Mutating a minibinder against a DUF3168 protein

The target is a DUF3168 domain-containing protein from Rhizobiaceae.

Target sequence: MTLTPSLDLQDMIYRRLISDETITWPVFDRSPDNQPTSPVGYIEFGPEDIQEDDDECITGTNHQFQVDLYRNQDGMADLKQQMGLVKQSLHNYPGELTDNALHSIRYIRSTVVKEPDGINYHGVVQFEALVESDIS

Starting minibinder: SAEAQLQWFKDAIKELIEGAKKIEVPQDAANNLKAVMNFIEASDDRNDPDVKPLYDQVKQMHKDAAEEAERQRARQ

Predicted complex (target, then binder):
């Protein structure tokens, strides 16, 4: 089965993050329900916004996605460090997709937000990826 | 609640184990499994009687992946 651009992209990002030895927090391929309140750091995939990008004379999509990192306030330095390492791991990464072509992947910005529980912090690292495919 | 947090933690470890089983490159699997061990070791629940068998499973999987990675390097 041919992978769609979104799935192909996420699969590549997952493989990149787990292979990067500087990333010492676990990366969920599939996250369980409910956010923990315990003081453990972990990484998961956040929302993605996808738009057609046909102004390049090729069939492509623009994927604005984010990587989510969670840690309590006692681990704030560790959270900020891991966020920077995620940025370095993916910014301009020359990855290969399985059924599509990655044109570019670039870092946009990072944000840290305190969760409604008042205990956990949510780190967001945002990226933009341009993916070329023959699949419409 | 503490019970819900513990249940999430157990479920999270199981999901991380399932993800690790899909990793084809032994060195990458070993690195990933080390991250899972660190995740468990950092938790206040690390000594829970339901968590300890999961940790032991991750530790064995890490040992197996690291040994396979070493065998692959030796063949080169």
């Amino acid at each position: 089965m041919t992978l769609t651009p979104s799935l192909d992209l996420q699969d590549m990002i997952y493989r990149r993050l787990i292979s990067d030895e500087t990333i010492t927090w676990p990366v969920f391929d599939r996250s369980p329900d409910n956010q923990p309140t315990s003081p453990v750091g972990y990484i998961e995939f956040g929302p993605e916004d996808i738009q057609e990008d046909d102004d390049e004379c090729i069939t492509g999509t623009n994927h604005q996605f984010q990587v989510d990192l969670y840690r309590n306030q006692d681990g704030m330095a560790d959270l900020k460090q891991q966020m920077g390492l995620v940025k370095q791991s993916l910014h301009n990464y020359p990855g290969e997709l399985t059924d599509n072509a990655l044109h570019s992947i670039r870092y946009i910005r990072s944000t840290v937000v305190k969760e409604p529980d008042g205990i956990n912090y949510h780190g967001v690292v945002q990226f933009e990826a341009l993916v070329e495919s023959d699949i419409s | 609640s503490a019970e819900a947090q513990l249940q999430w933690f157990k479920d999270a470890i199981k999901e991380l184990i399932e993800g690790a089983k899909k990793i084809e490159v032994p060195q990458d699997a070993a690195n990933n499994l080390k991250a899972v061990m660190n995740f468990i070791e950092a938790s206040d629940d690390r000594n829970d009687p339901d968590v300890k068998p999961l940790y032991d499973q991750v530790k064995q999987m890490h040992k197996d992946a690291a040994e396979e990675a070493e065998r692959q390097r030796a063949r080169q």

All structures and binding effects described here are computed, and it would take experiments to confirm them.

1. E15→Y, in the binder's first helix, is predicted to be beneficial. The glutamate rests only against target F28. Tyrosine keeps that contact, extends over R30, S31 and P32 in the same target loop, and hydrogen bonds to R30. Its broad ring and polar tip plausibly suit a surface that mixes hydrophobic and polar groups. This variant becomes the best design so far.

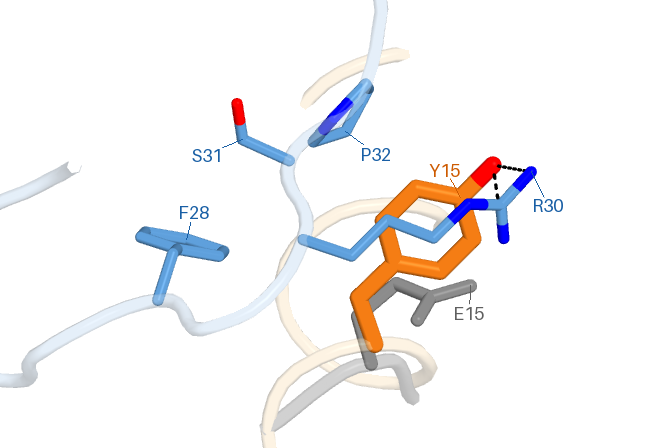
E15→Y, with the old side chain in gray, the new one in orange, and target F28, R30, S31 and P32 in blue. Each close-up shows one of several predicted models, with close polar atoms joined by dashes; some don't hold up in repeat predictions, and the text doesn't count them.

2. With F39→Q in the second helix, the modelled interface deteriorates sharply. The phenylalanine sits against target P26, V40 and Y42, a hydrophobic patch well matched to an aromatic ring. The glutamine variant cannot be placed on the target with any confidence, so its contacts are unknown. Most likely a polar amide is a poor substitute on this patch, and F39 stays.

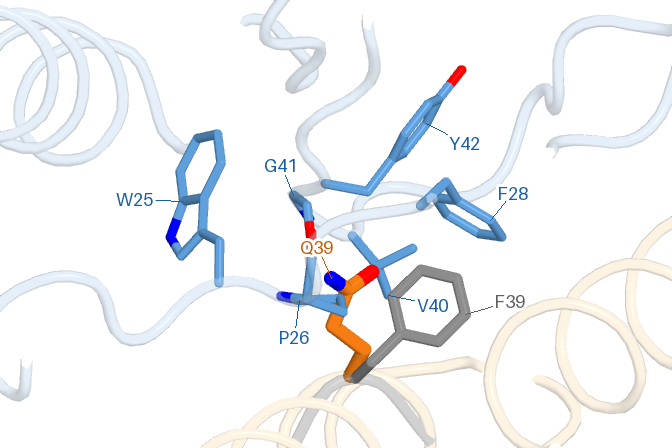
F39→Q near target P26, F28, V40 and Y42, with the variant superimposed on the earlier design's pose.

3. N38→S is predicted to be neutral. This second-helix asparagine only grazes target T24, and the shorter serine makes no lasting contact. There seems to be little to lose here, even right beside binder F39. The mutation is not kept.

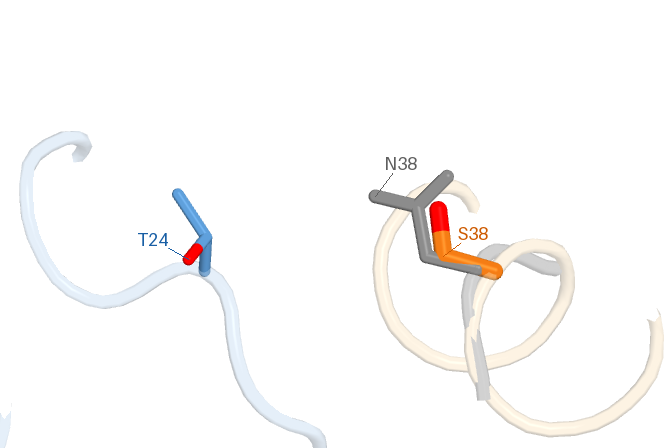
N38→S beside target T24.

4. The A12→M variant is predicted to bind much more weakly. Both side chains lie against target F28 and P32 from the first helix, but the neighbours change: binder D11 loses P32, and binder Y15 loses S31 and P32. New hydrogen bonds from Y15 to target D29 and from binder N31 to the backbone of target S19 do not compensate. Alanine probably lets the helix sit close to the loop, while the longer methionine wedges them apart. A12 stays.

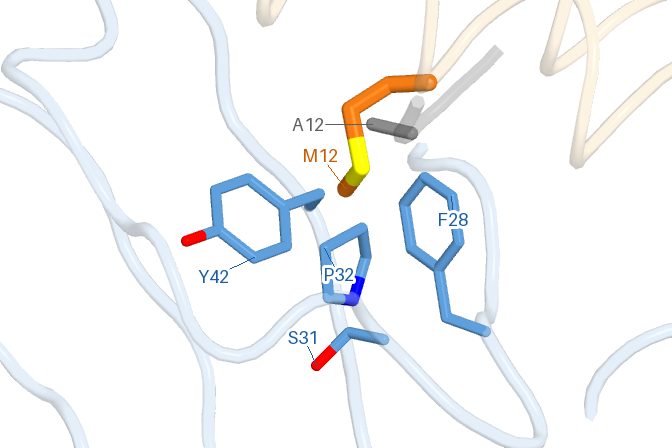
A12→M among target F28, S31, P32 and Y42.

5. K22→E, toward the end of the first helix, is predicted to be harmless. The lysine forms a salt bridge with target D29, whereas the glutamate has no stable partner on the target. That the charge can be reversed suggests the bridge contributes little, as is common for ion pairs exposed to water. With nothing gained, the design keeps K22.

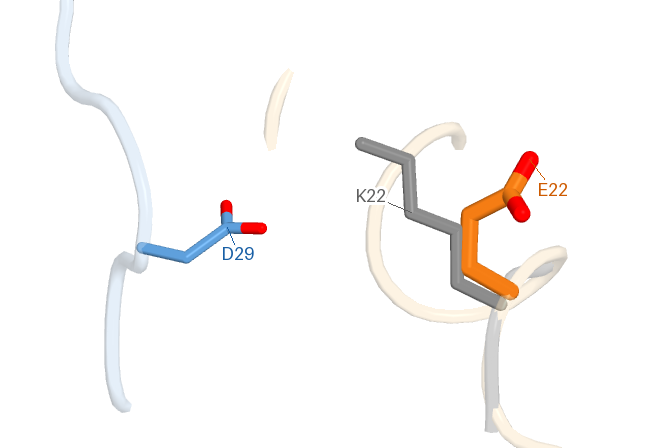
K22→E and target D29.

6. A42→V leaves the modelled interface about as good as before. The alanine, in the second helix, is just within reach of target V40, and valine makes a fuller contact with it. This small hydrophobic addition at the rim apparently counts for little, and it is not carried forward.

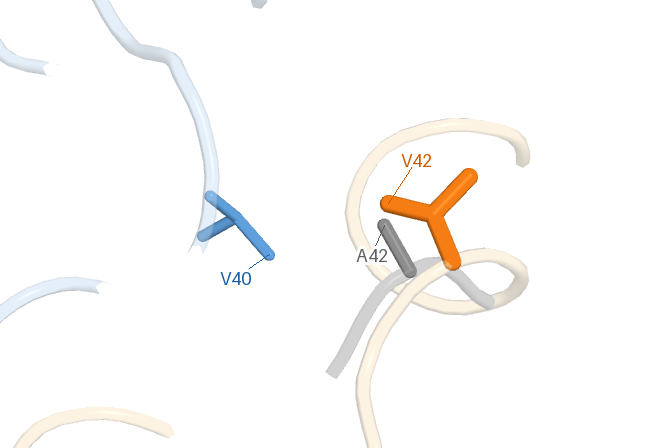
A42→V next to target V40.

7. The modelled interface improves with F9→M. Neither side chain at this first-helix position makes a consistent contact with the target in this comparison. Nearby, binder W8 gains a hydrogen bond to the backbone of target P32, while binder Q5 stops packing against target T37. A flexible methionine may let the helix settle differently, but the contacts do not clearly explain the gain. M9 joins Y15 in the best design so far.

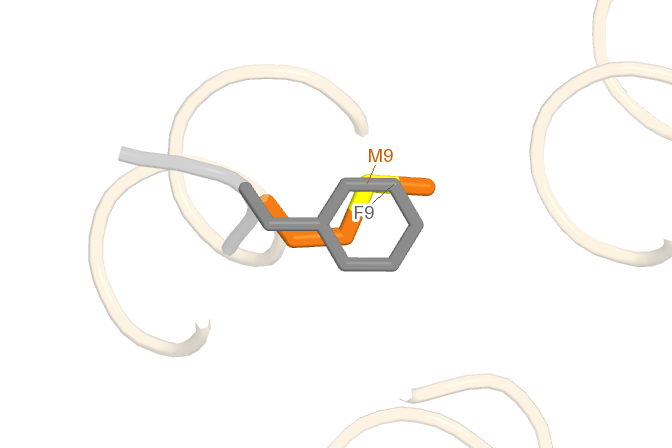
F9→M, with no target residue near enough to be shown.

8. W8→Q is predicted to be deleterious. From the first helix, the tryptophan lies against target P32, P36 and Y42 and hydrogen bonds to the P32 backbone. Glutamine reaches only N34. Binder D11 and A12 also lose target P32 and binder Y15 loses target S31, though it gains a hydrogen bond to D29. The large indole, which stacks well on prolines, appears to hold this whole stretch against the loop. W8 is retained.

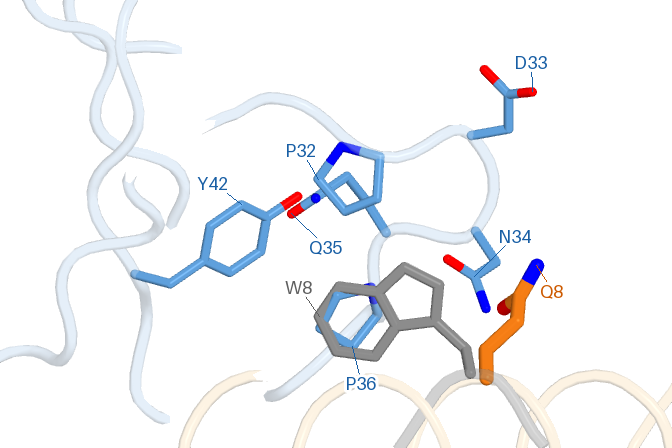
W8→Q with the target loop from P32 to P36 and target Y42.

9. Predicted binding is essentially unchanged by D11→N. Aspartate and asparagine have nearly the same shape, and both rest on target P32 from the first helix. The backbone hydrogen bond made by binder W8 moves from target P32 to N34. The negative charge at position 11 seems unimportant, and the design stays as it is.

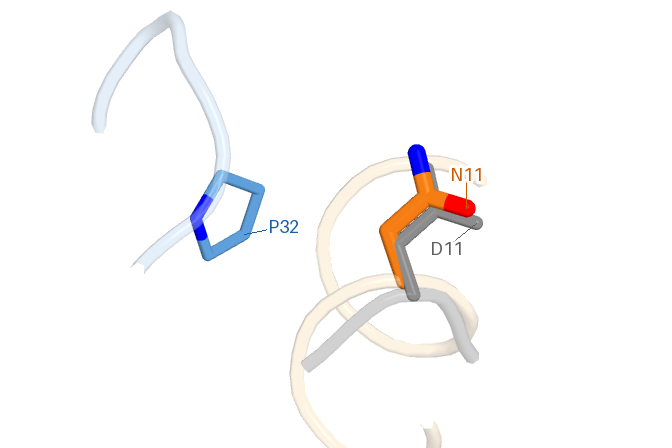
D11→N against target P32.

10. The double mutation I23→F/N31→D is predicted to be very harmful. Binder I23, in the loop after the first helix, contacts target I18. Binder N31, in the second helix, hydrogen bonds to the I18 backbone and touches target E21. The variant has no reliable modelled position on the target. Phenylalanine may be too bulky, and aspartate both lacks asparagine's hydrogen bond donor and brings a negative charge near E21. Either could be responsible, and neither is kept.

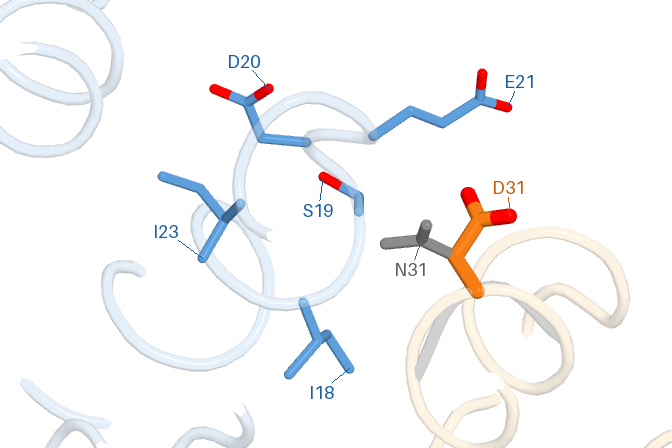
N31→D near target I18, S19, D20 and E21, with the variant overlaid on the earlier design's pose.

11. N32→S/F39→I, both in the second helix, gives a variant predicted to bind far more weakly. Serine loses the asparagine's contact with target I18. Isoleucine still meets target P26 and V40 but misses F28 and Y42, which the phenylalanine reaches in the best design so far. The first helix is affected too: binder W8 loses its hydrogen bond to target P32, and binder D11 and A12 lose contact with that proline. Both new side chains are smaller and may leave gaps, but their effects cannot be separated. The pair is dropped.

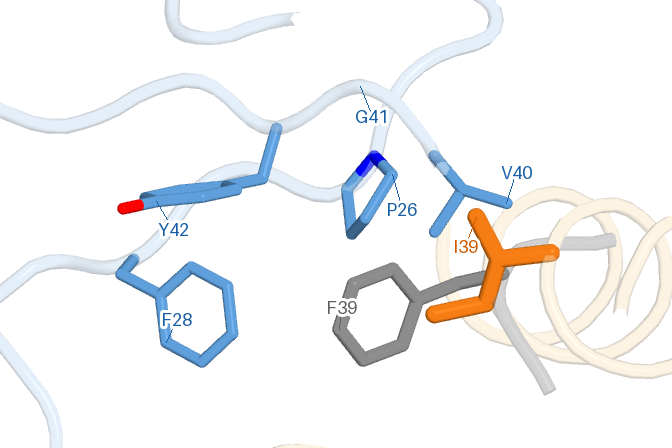
F39→I among target P26, F28, V40 and Y42.

12. W8→E is predicted to weaken binding. Like glutamine, glutamate touches only target N34, giving up the tryptophan's contacts with P32, P36 and Y42. Binder D11, A12 and Y15 lose the same contacts as in variant 8, and added hydrogen bonds to target D29 and T24 do not make up for it. Since neutral and charged replacements fare alike, the missing ring is a likelier cause than the charge. W8 stays.

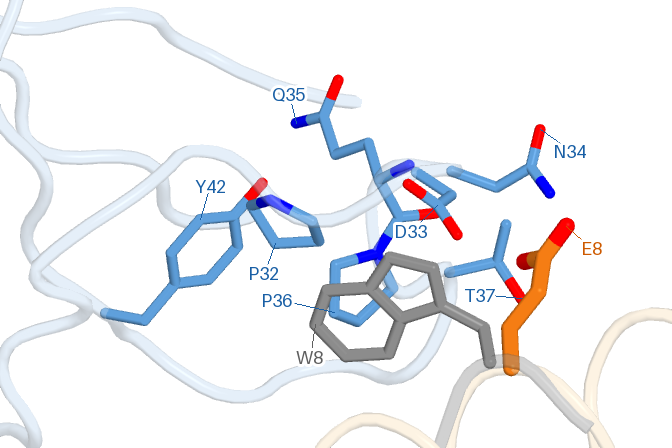
W8→E with target P32, N34, P36, T37 and Y42.

13. The modelled interface deteriorates with L16→N/F39→L. Binder L16, in the first helix, covers target P26 and F28, while asparagine keeps only F28. At position 39, leucine holds P26 and V40 but loses F28 and Y42, just as isoleucine does. Binder W8 picks up target F28 and moves its hydrogen bond from P32 to N34. Thinner hydrophobic coverage of the patch is a reasonable explanation, though neither mutation can be blamed individually. Neither is carried forward.

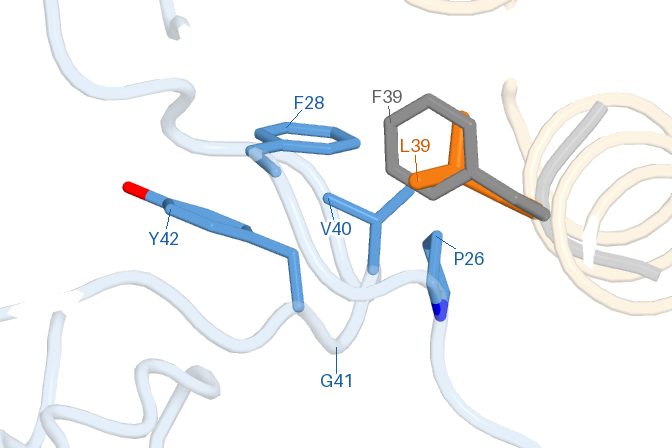
F39→L among target P26, F28, V40 and Y42.

14. The Y15→T/N32→Q variant is predicted to bind more tightly. Threonine gives up the tyrosine's contacts with target R30, S31 and P32 and sits on F28. Glutamine, one carbon longer than asparagine, keeps target I18, adds P26 and hydrogen bonds to the backbone of V27. Around it, binder I23 gains target Y14, binder D28 gains target I18, and binder N31 hydrogen bonds to the backbone of target S19. The glutamine's reach is an appealing explanation, but neither mutation is tested alone. Both enter the best design so far, alongside M9.

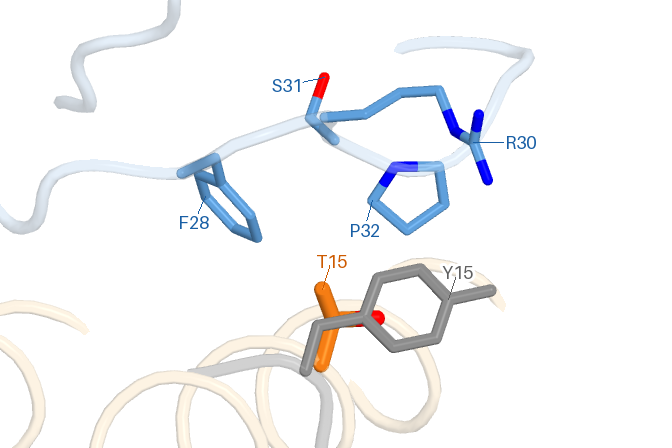
Y15→T beside target F28, R30, S31 and P32.

15. A42→E is predicted to be neutral. The alanine brushes target P39 and V40, and the glutamate only skims V40 and R71, with no salt bridge to the arginine. Binder W8 loses a hydrogen bond to the backbone of target D33. Having accepted both valine and glutamate, position 42 looks like a tolerant edge site. The alanine remains.

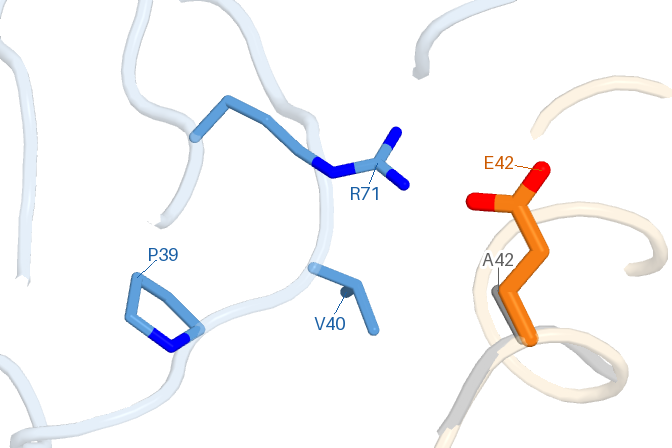
A42→E near target P39, V40 and R71.

16. I23→Y is predicted to be strongly deleterious. The binder's isoleucine nestles against Y14 and I18 on a target helix, and tyrosine keeps both contacts while adding a hydrogen bond to Y14. The contacts therefore do not explain the result. Variant 10 also puts a ring here and fares poorly, albeit with a second mutation, so this loop position may need a compact side chain. I23 stays.

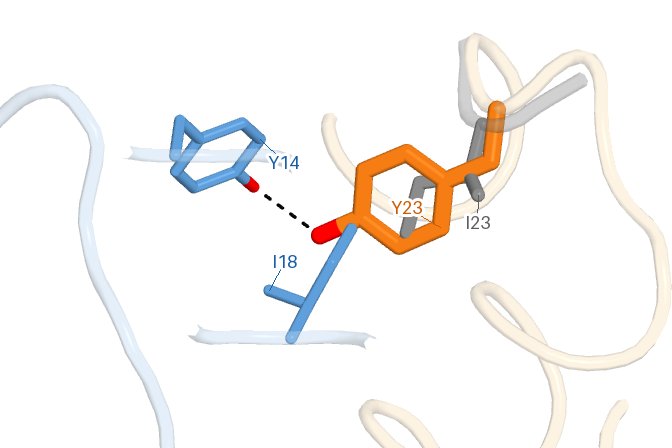
I23→Y against target Y14 and I18.

17. D44→M is predicted to be harmful. The aspartate, in the loop after the second helix, lies at the fringe of target S38 and P39, and methionine finds no regular contact. Farther off, binder Q5 loses its hydrogen bond to target T37 and binder Q32 loses target P26. Aspartate often stabilizes turns, so the effect may run through the binder's own shape, though the local contacts cannot show this. D44 is retained.

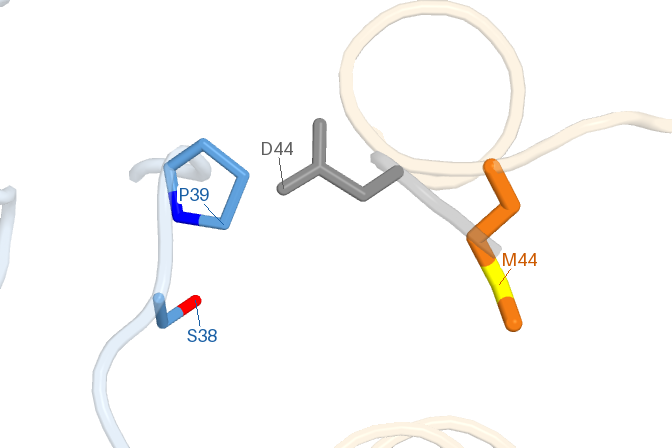
D44→M near target S38 and P39.

18. H62→Y makes no appreciable difference to predicted binding. The position is in the third helix, and neither ring engages the target, which probably explains why the swap is tolerated. It is not adopted.

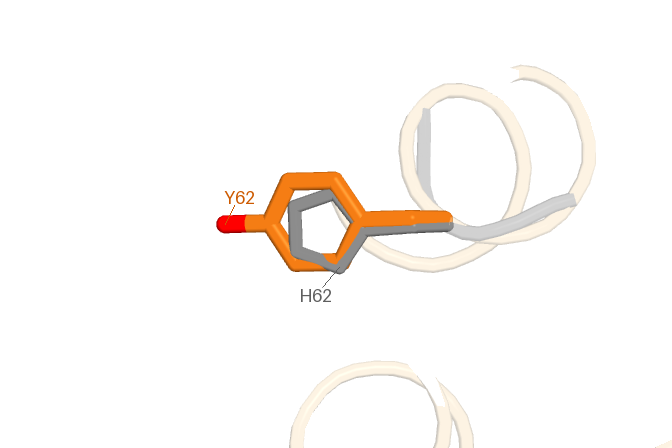
H62→Y, with no target residue close enough to appear.

19. With Q32→R, the design is predicted to bind much more weakly. Arginine keeps target I18 and the hydrogen bond to the V27 backbone, and it adds packing and a hydrogen bond with target Y14, but it loses P26. In the first helix, binder W8 loses its hydrogen bonds to the backbone of target P32 and D33, and binder Q5 loses target P36. The long, charged side chain may fit only by shifting the binder, at a cost to the other end of the interface. Q32 stays.

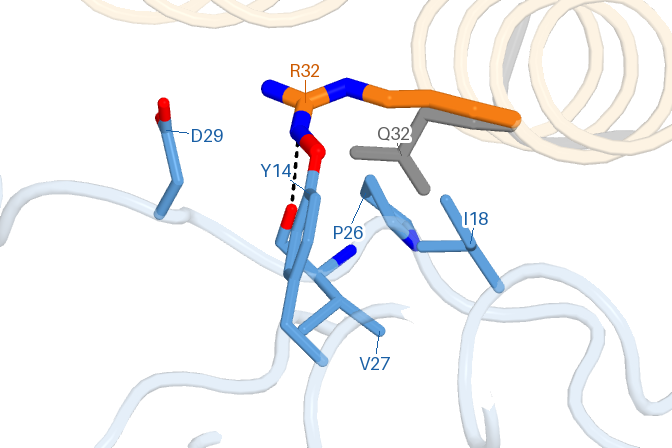
Q32→R among target Y14, I18, P26, V27 and D29.

The best design overall is variant 14, which differs from the start by F9→M/E15→T/N32→Q. It is predicted to bind much more tightly than the starting design, and its interface is modelled with confidence.

Final sequence: SAEAQLQWMKDAIKTLIEGAKKIEVPQDAANQLKAVMNFIEASDDRNDPDVKPLYDQVKQMHKDAAEEAERQRARQ

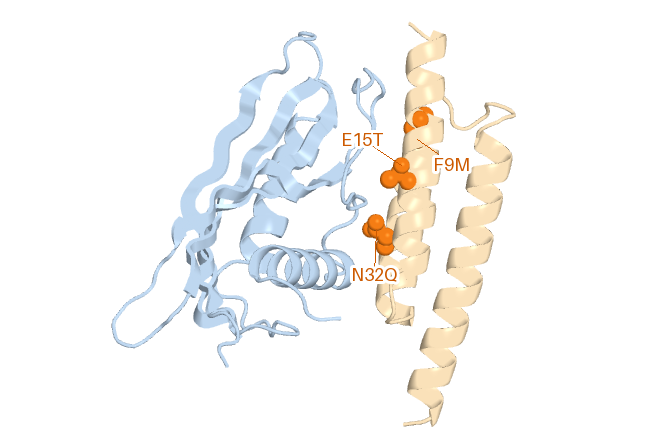
The final complex, with the target in pale blue, the binder in pale orange, and side chains that differ from the start as orange spheres.

So what does this target want from a binder? Along the target loop from P32 to P36, the predictions favor tryptophan at binder position 8, where it covers the prolines, reaches Y42 and hydrogen bonds to the backbone. They favor a small alanine at position 12, close against target F28 and P32. Position 15 has more freedom: tyrosine does better than glutamate, and threonine works in combination with Q32. Methionine is preferred to phenylalanine at position 9 and touches target V40 in the final model, although the reason for its advantage is uncertain.

On the hydrophobic patch of target P26, F28, V40 and Y42, the predictions favor phenylalanine at binder position 39, with leucine at 16 beside it. Toward the target helix carrying Y14 and I18, they favor a compact isoleucine at binder position 23 and neutral amides at 31 and 32 that can hydrogen bond to the target backbone. The evidence for L16, N31 and the choice of glutamine over asparagine at 32 comes from paired mutations, so it is less direct.

The predictions argue against swapping binder W8 or F39 for polar side chains, against methionine at 12 or 44, and against tyrosine at 23 or arginine at 32, even though those last two add hydrogen bonds. The changes tried at binder positions 11, 22, 38, 42 and 62 matter little. Overall, the models favor side chains sized to fit the target's hydrophobic surface, backed by hydrogen bonds to its backbone.